The target is a SnoaL-like domain-containing protein from Hyphomicrobiales bacteria, and the binder is a nanobody. The site is mostly helical, with an acidic patch, a group of hydrophobic side chains, two basic residues and part of a loop.

Target sequence: MDLPDIVNMYFDADSCNDTDALSETFAPDAVVEDEGARHQGVVAILRWWVAAKKAASYVAEPLESTVDGDKALVRAKVSGRFPGSPVTLTYSFTIKDGRIARLEIQ

Starting nanobody: QWQLVESGGGLVQAGGSLRLSCTASGFDAEIDIMGWYRQTAGNEREWVAFITRGWVTFYADSVKGRFTISRDNAKNTVYLQMNSLKPEDTAVYYCAAENLDLDINSWGQGTPVTVSS

The predicted pose of the binder on its target:
């Protein structure tokens, strides 16, 4: 599966539970939208990510991707301690200057 | 929550430098992120710079190349070296500290910085 380098770094950091590595993948003013909530800026994003890992101990496995310019859509199998696990979710990344400017998970 | 005490603010001419510092005390938890926000009259507080416990740094575009953030984990202290100051940098600067795992954060009372033209 051919992913942009920064997207590979995101999933690697996520799989290793590496908070500093995860923080480095985002632009400082990036936005994450997940479960109808919006997390603005790297501190809010880290807060969201740590909370999600703590609550669900999830593992996200990329299955397929589509890359179009500065956007990458990744379908991932997400498994963890939540009702309906596993589920396939779409990670929509917008990349700017080699960092994630926006991530939407649907 | 931590008690955060800022220092180093003041009046400086454009092109000058100031060094802000902030020490956290009164709470026994790791500080995952320390950093600075600033607020001008009539505007919302905006982030300036952050540093993680692992020394990963983030800067607002408006301060990149001019401001440097650092921290001393043994002293629970964060520093903001502000060089090449512009009148637009005039604001009250607030220190912030965050523990991500416990979902605890604290703010300082703020230190005014005035940059005259």
């Amino acid at each position: 599966m051919d992913l942009p380098d920064i997207v590979n770094m995101y999933f690697d950091a996520d799989s290793c539970n590496d908070t500093d590595a995860l923080s480095e993948t985002f632009a400082p003013d990036a936005v994450v939208e997940d479960e109808g909530a919006r997390h603005q800026g790297v501190v809010a994003i880290l807060r969201w990510w740590v909370a999600a890992k703590k609550a669900a101990s999830y593992v996200a496995e990329p299955l397929e991707s589509t890359v179009d310019g500065d956007k990458a859509l990744v379908r991932a199998k997400v498994s963890g301690r939540f009702p309906g696990s596993p589920v396939t979710l779409t990670y929509s990344f917008t990349i700017k200057d080699g960092r994630i400017a926006r991530l939407e998970i649907q | 929550q931590w008690q955060l005490v800022e220092s180093g603010g003041g009046l400086v001419q454009a092109g000058g430098s100031l060094r802000l510092s902030c020490t956290a005390s009164g709470f026994d938890a790791e500080i995952d992120i320390m950093g600075w926000y600033r607020q001008t009259a009539g505007n919302e507080r905006e982030w300036v710079a952050f540093i993680t416990r692992g020394w990963v740094t983030f800067y607002a575009d408006s301060v990149k190349g001019r401001f440097t953030i650092s921290r001393d984990n043994a002293k629970n202290t964060v520093y903001l070296q502000m060089n090449s100051l512009k009148p637009e940098d005039t604001a009250v600067y607030y220190c912030a500290a965050e523990n991500l795992d416990l979902d605890i954060n604290s703010w300082g009372q703020g230190t005014p910085v005035t940059v005259s033209s």

All structures and outcomes here come from comparing computer models, and none is measured. Residues are numbered sequentially along each chain, not by an antibody scheme. Each mutant is made from the running best, initially the starting nanobody, and compared with it.

## Mutant 1: L100W

Leu100, in the binder's CDR3 loop, lies against the target's Leu46, Arg47 and Val50. What happens when L100W puts a much larger side chain there?

Result: Predicted affinity falls. The mutant has no reliable modelled pose, so its contacts are unknown. Leucine may simply match this helical surface better than a broad, rigid ring does.

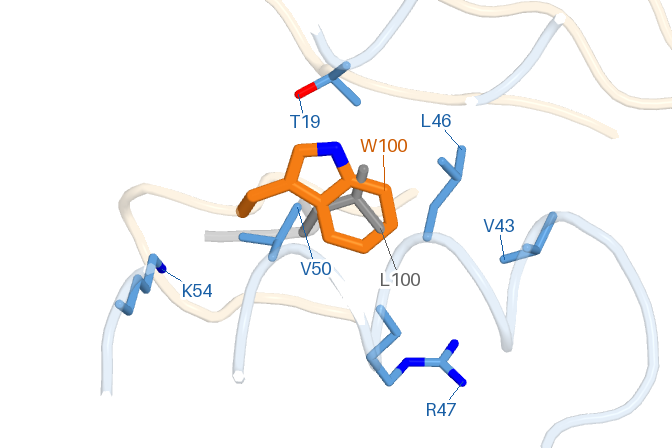
L100W beside target Leu46, Arg47 and Val50, with the old side chain gray, the new one orange and the target's residues blue. The close-ups each come from a single predicted structure, whose polar contacts are dashed; the description keeps to bonds found in a majority of the models.

## Mutant 2: G54R

Gly54 in CDR2 only grazes the target's Asp20. How does G54R, which brings a positive charge near that acid, affect the design?

Result: The mutant is predicted to bind far worse, and it cannot be placed on the target with confidence. The loop may need glycine's small size or backbone flexibility more than it needs a complementary charge.

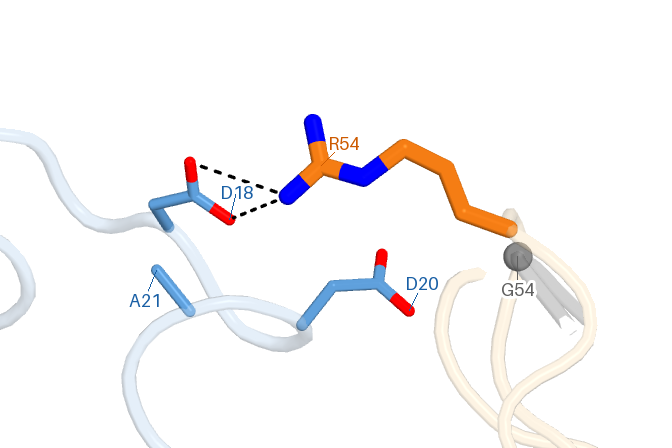
G54R with target Asp18, Asp20 and Ala21.

## Mutant 3: F58L

The binder's Phe58, in CDR2, rests on the target's Ser23, Pro28 and Val42. F58L keeps the position hydrophobic but removes the ring. What follows?

Result: Predicted affinity falls sharply, and no dependable pose emerges. A flat ring plausibly spans these three residues in a way that the shorter, branched leucine cannot.

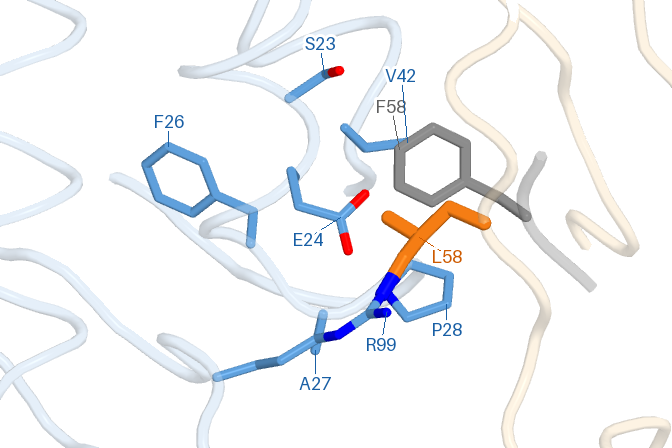
F58L with target Ser23, Pro28 and Val42.

## Mutant 4: L100Y

L100Y replaces the binder's leucine on target Leu46, Arg47 and Val50 with a single ring tipped by a hydroxyl. How does tyrosine compare?

Result: It is predicted to bind worse. Its placement is too uncertain to give contacts, but together with L100W it suggests a preference for an aliphatic side chain here.

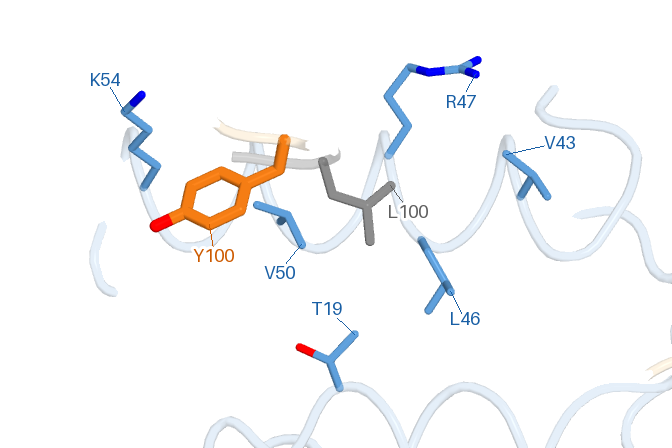
L100Y, overlaid on the earlier design's pose, with target Leu46, Arg47 and Val50.

## Mutant 5: E98W

Glu98 in CDR3 forms a salt bridge with the target's Arg47. What comes of E98W, which trades the charge for a large aromatic group?

Result: Predicted affinity rises, and this mutant becomes the running best. Trp98 settles against the target's Val43. Covering that hydrophobic residue probably outweighs the lost salt bridge, especially since the binder's Asp103 also pairs with Arg47.

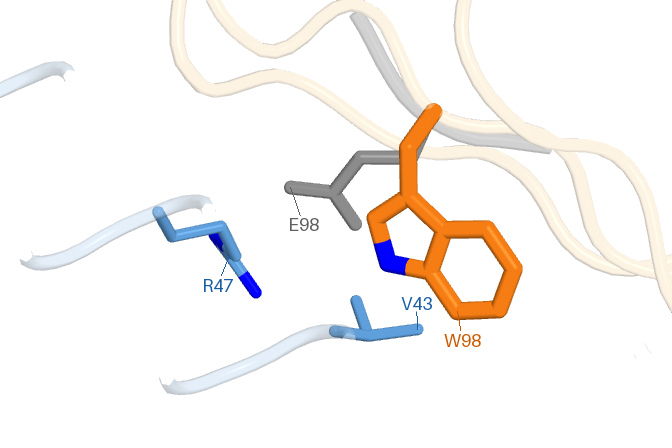
E98W with target Val43 and Arg47.

## Mutant 6: F58H

F58H gives the binder a smaller, polar ring where phenylalanine meets target Ser23, Pro28 and Val42. Does the kind of ring matter?

Result: The mutant is predicted to bind worse. His58 keeps only the Val42 contact, which suggests that phenylalanine's larger, nonpolar face is needed to cover the patch.

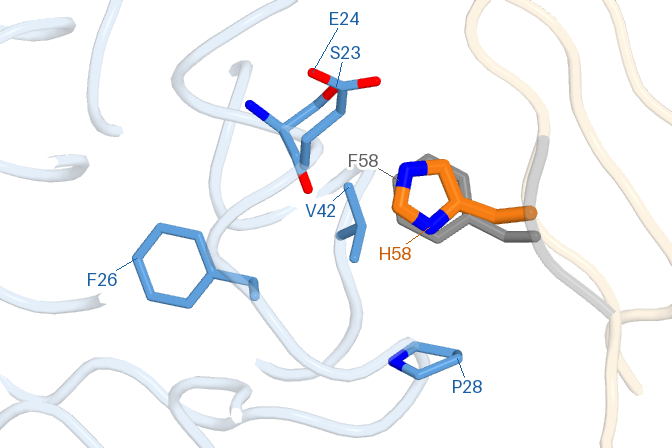
F58H with target Ser23, Pro28 and Val42.

## Mutant 7: L100W alongside Trp98

The binder now carries Trp98, while its Leu100 still touches target Leu46, Arg47 and Val50. What does L100W do in this setting?

Result: Predicted affinity falls steeply, again without a trustworthy pose. The nearby tryptophan does not appear to relax the preference for leucine.

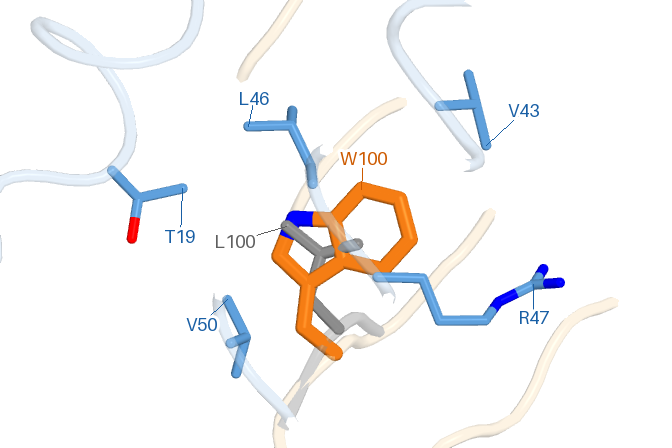
L100W with target Val43, Leu46, Arg47 and Val50.

## Mutant 8: R53N

Arg53 in CDR2 makes only glancing contact with the target's Asp20. What is the effect of R53N, which makes the side chain shorter and neutral?

Result: Predicted affinity falls. Asn53 has no consistent contact with the target. So small a change in contacts hardly explains the loss, though arginine may attract the acidic patch from a distance.

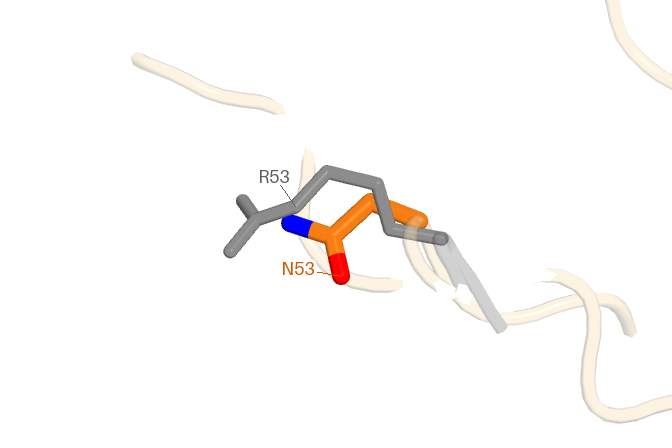
R53N, with no target residue close enough to be drawn.

## Mutant 9: V56T/F58Y

In CDR2, Val56 leans on the target's Asp20 and Glu24, and Phe58 on its Ser23, Pro28 and Val42. V56T/F58Y introduces a hydroxyl at each position while roughly preserving shape. How does the pair fare?

Result: This mutant is predicted to bind much worse, and its pose is unresolved. Burying hydroxyls can be costly because they must shed water, but the loss cannot be assigned to either mutation alone.

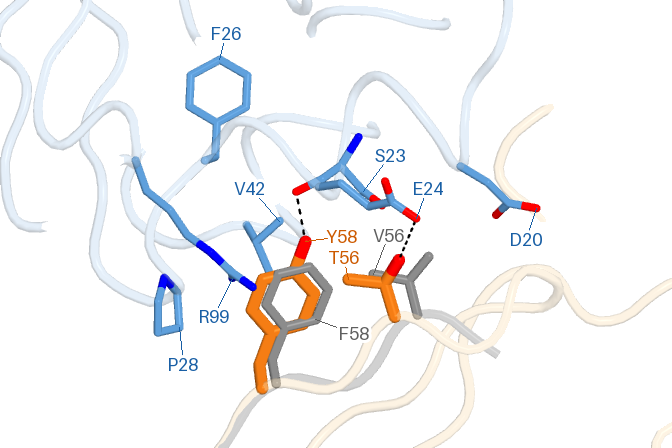
V56T/F58Y with target Asp20, Ser23, Glu24, Pro28 and Val42.

## Mutant 10: G54K/L100S

In the running best, Gly54 makes a backbone hydrogen bond to target Asp20, and Leu100 covers target Leu46, Arg47 and Val50. What happens when G54K/L100S puts a long, basic side chain at one position and a small, polar one at the other?

Result: There is a large fall in predicted affinity, with no reliable pose to inspect. Lysine may disturb the CDR2 loop, serine may leave hydrophobic surface uncovered, or both.

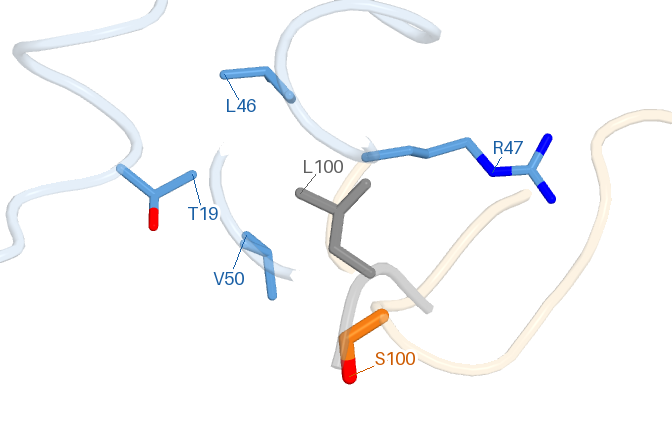
L100S, overlaid on the earlier design's pose, with target Leu46, Arg47 and Val50.

## Mutant 11: L100W/D101E

The binder's Leu100 sits on target Leu46, Arg47 and Val50, and its neighbor Asp101 makes a backbone hydrogen bond to target Lys54. L100W/D101E enlarges both side chains. What is the net effect?

Result: The pair is predicted to bind worse. Trp100 touches the same three residues plus Val43, and Glu101 keeps the backbone bond, but the binder's Ile33 in CDR1 loses its contact with Val43. Tryptophan can therefore be accommodated, though perhaps at the expense of nearby packing.

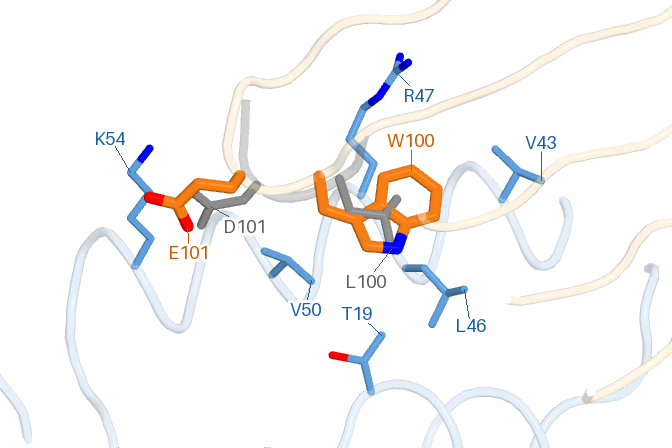
L100W/D101E with target Val43, Leu46, Arg47, Val50 and Lys54.

## Mutant 12: T52L/V56A

Thr52 in CDR2 hydrogen-bonds to target Asp20, while Val56 contacts target Asp20 and Glu24. T52L/V56A swaps the threonine for a larger, nonpolar residue and trims the valine. Where does that leave the design?

Result: Predicted affinity is about unchanged, and the mutations are not carried forward. Leu52 lies against target Thr19, Asp20 and Leu46. The binder's Ala56 and Trp55 both touch Asp20 and Glu24 and make backbone hydrogen bonds to Asp20. These gains may just offset the loss of threonine's bond.

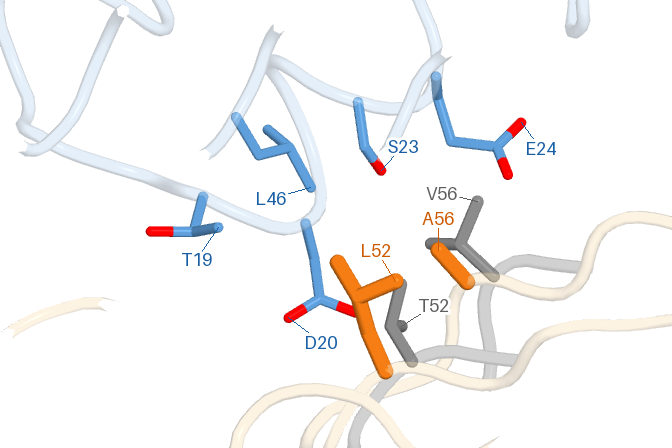
T52L/V56A with target Thr19, Asp20, Glu24 and Leu46.

## Mutant 13: V56N

The binder's Val56 is nonpolar, yet it rests on two target acids, Asp20 and Glu24. How does V56N, with its polar amide, compare?

Result: The mutant is predicted to bind worse, even though Asn56 hydrogen-bonds to target Ser23 and the backbone of Asp20 and still touches Glu24. The new bonds probably fail to repay the cost of taking the amide out of water.

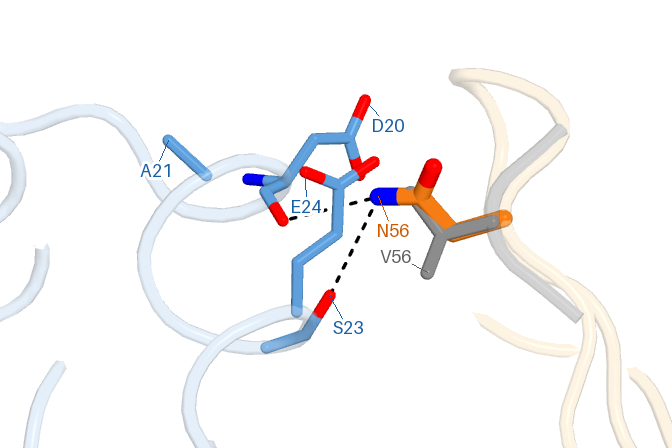
V56N with target Asp20, Ser23 and Glu24.

## Mutant 14: W55G/D101L

Trp55 in CDR2 has no persistent target contact, and Asp101 in CDR3 bonds through its backbone to target Lys54. What happens when W55G/D101L removes the bulky ring and replaces the acid with a hydrophobic residue?

Result: The mutant is predicted to bind better, and both mutations enter the running best. Leu101 lies against target Val50 and Lys54, whose long side chain offers nonpolar surface, while Gly55 just brushes Asp20. The gain could come from that packing, a more flexible CDR2, or both.

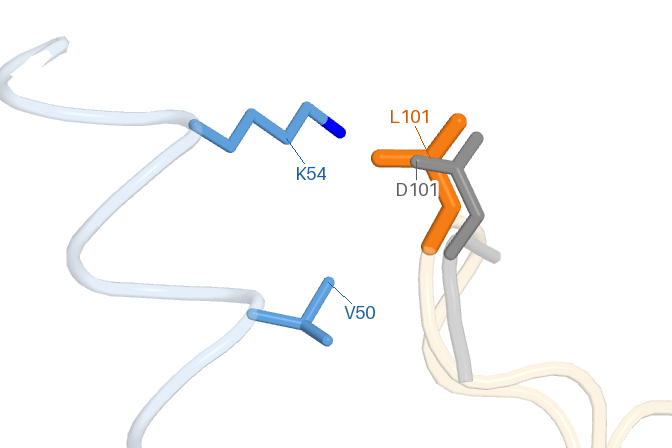
D101L with target Val50 and Lys54.

## Mutant 15: F50V

Phe50 in CDR2 presses against the target's Val43. What does F50V, a much smaller hydrophobic side chain, do here?

Result: Predicted affinity rises greatly, making this the running best. Val50 of the binder scarcely reaches Val43, but its Ile33 gains contact with target Leu46, and its Leu101 gains a backbone hydrogen bond to target Lys54. The ring may have kept the surrounding surfaces from seating closely.

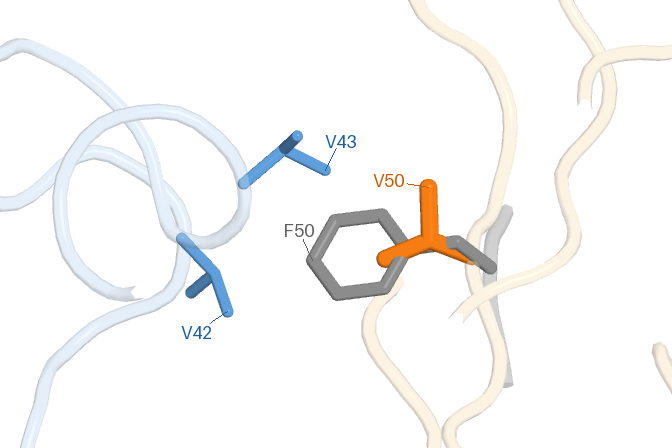
F50V with target Val42 and Val43.

## Mutant 16: T52H

The binder's Thr52 still hydrogen-bonds to target Asp20. T52H substitutes a ring that can also donate a hydrogen bond. How does the exchange turn out?

Result: The mutant is predicted to bind far worse and has no convincing pose. Size alone is an unlikely explanation, since leucine is tolerated here alongside V56A in an earlier background. Histidine's rigid, polar ring may neither reproduce threonine's bond nor pack as leucine does.

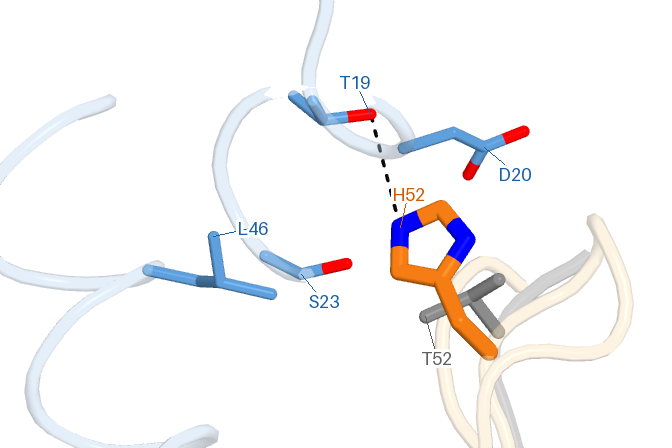
T52H with target Thr19, Asp20, Ser23 and Leu46.

## Mutant 17: Y59A

Tyr59 in CDR2 lightly touches the target's Pro28. What follows when Y59A cuts it back to a methyl group?

Result: Predicted affinity stays about level, so the running best keeps tyrosine. Ala59 has the same marginal contact with Pro28, suggesting that the ring adds little to the interface.

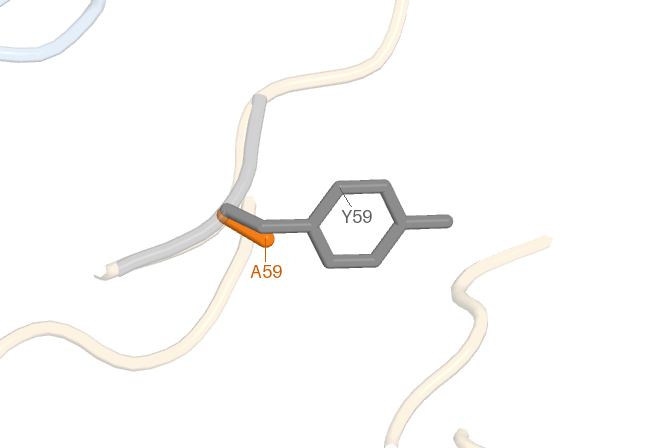
Y59A, with no target residue near enough to be shown.

## Mutant 18: F58Y/Y59I

The binder's Phe58 covers target Ser23, Pro28 and Val42, with Tyr59 at the fringe of Pro28. F58Y/Y59I adds a hydroxyl to one ring and replaces the other with a branched chain. What is the outcome?

Result: Predicted affinity falls a long way. Tyr58 keeps the packing and adds hydrogen bonds to target Ser23 and the backbone of Ser23 and Glu24. However, Ile59 makes no stable contact, and the binder's Ile33 loses target Leu46. Since position 59 tolerates alanine, the hydroxyl is the likelier cause, perhaps by shifting the binder, although this mutant does not isolate it.

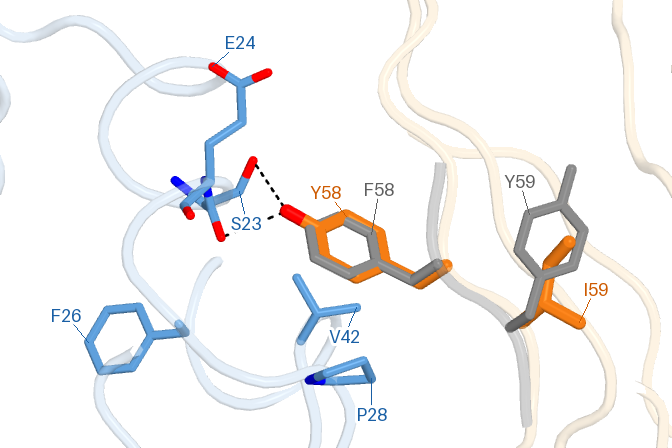
F58Y/Y59I with target Ser23, Glu24, Pro28 and Val42.

## Mutant 19: L101E

The binder's Leu101 lies along target Lys54 and bonds to it through the backbone. What does L101E change by placing an acid beside that lysine?

Result: The mutant is predicted to bind about as well, and leucine stays. Glu101 retains the backbone bond, loses the packing and forms no salt bridge. The backbone may matter more than the side chain at this position.

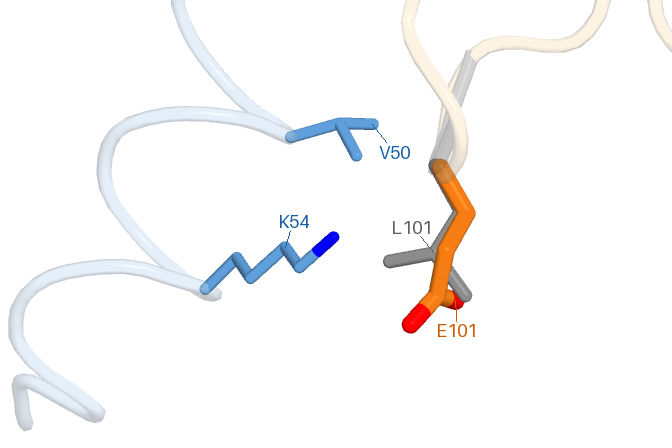
L101E with target Val50 and Lys54.

## The overall best

The best design is mutant 15, which carries F50V/W55G/E98W/D101L. It is predicted to bind far better than the starting nanobody, and its interface is modelled with confidence.

Final sequence: QWQLVESGGGLVQAGGSLRLSCTASGFDAEIDIMGWYRQTAGNEREWVAVITRGGVTFYADSVKGRFTISRDNAKNTVYLQMNSLKPEDTAVYYCAAWNLLLDINSWGQGTPVTVSS

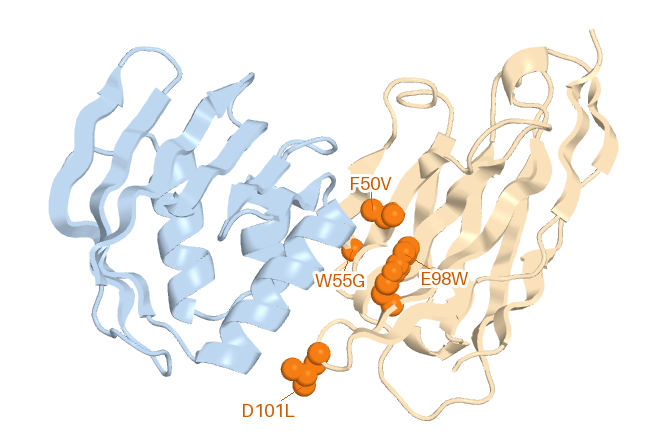
The whole final complex, with the target pale blue, the binder pale orange and the side chains that differ from the start as orange spheres.

## What this target wants from a binder

The predictions favor well-fitted hydrophobic cover for the target helix bearing Val43, Leu46 and Val50, supplied by the binder's Ile33, Trp98 and Leu100. Leucine is preferred to tryptophan or tyrosine at binder position 100, and valine is strongly preferred to phenylalanine at position 50. The target's basic residues are met by Asp103, which pairs with Arg47, and by the backbone of position 101, which bonds to Lys54 with either leucine or glutamate in place.

Around the target's Ser23, Pro28 and Val42, the models favor phenylalanine at binder position 58, with framework Trp47 also resting on Pro28. At the acidic patch of Asp20 and Glu24, they favor compact binder residues: Thr52 for its hydrogen bond, Gly54 for its backbone bond and Val56 for packing, although Leu52 with Ala56 does about as well where tried. Nearby, Arg53 is preferred to asparagine, while position 59 can do without its ring.

The predictions argue against long, basic side chains at binder position 54, histidine at 52, polar replacements at 56, and smaller or more polar residues at 58. They also caution against judging a mutation by its new hydrogen bonds, since mutants with added bonds at positions 56 and 58 still lose predicted affinity.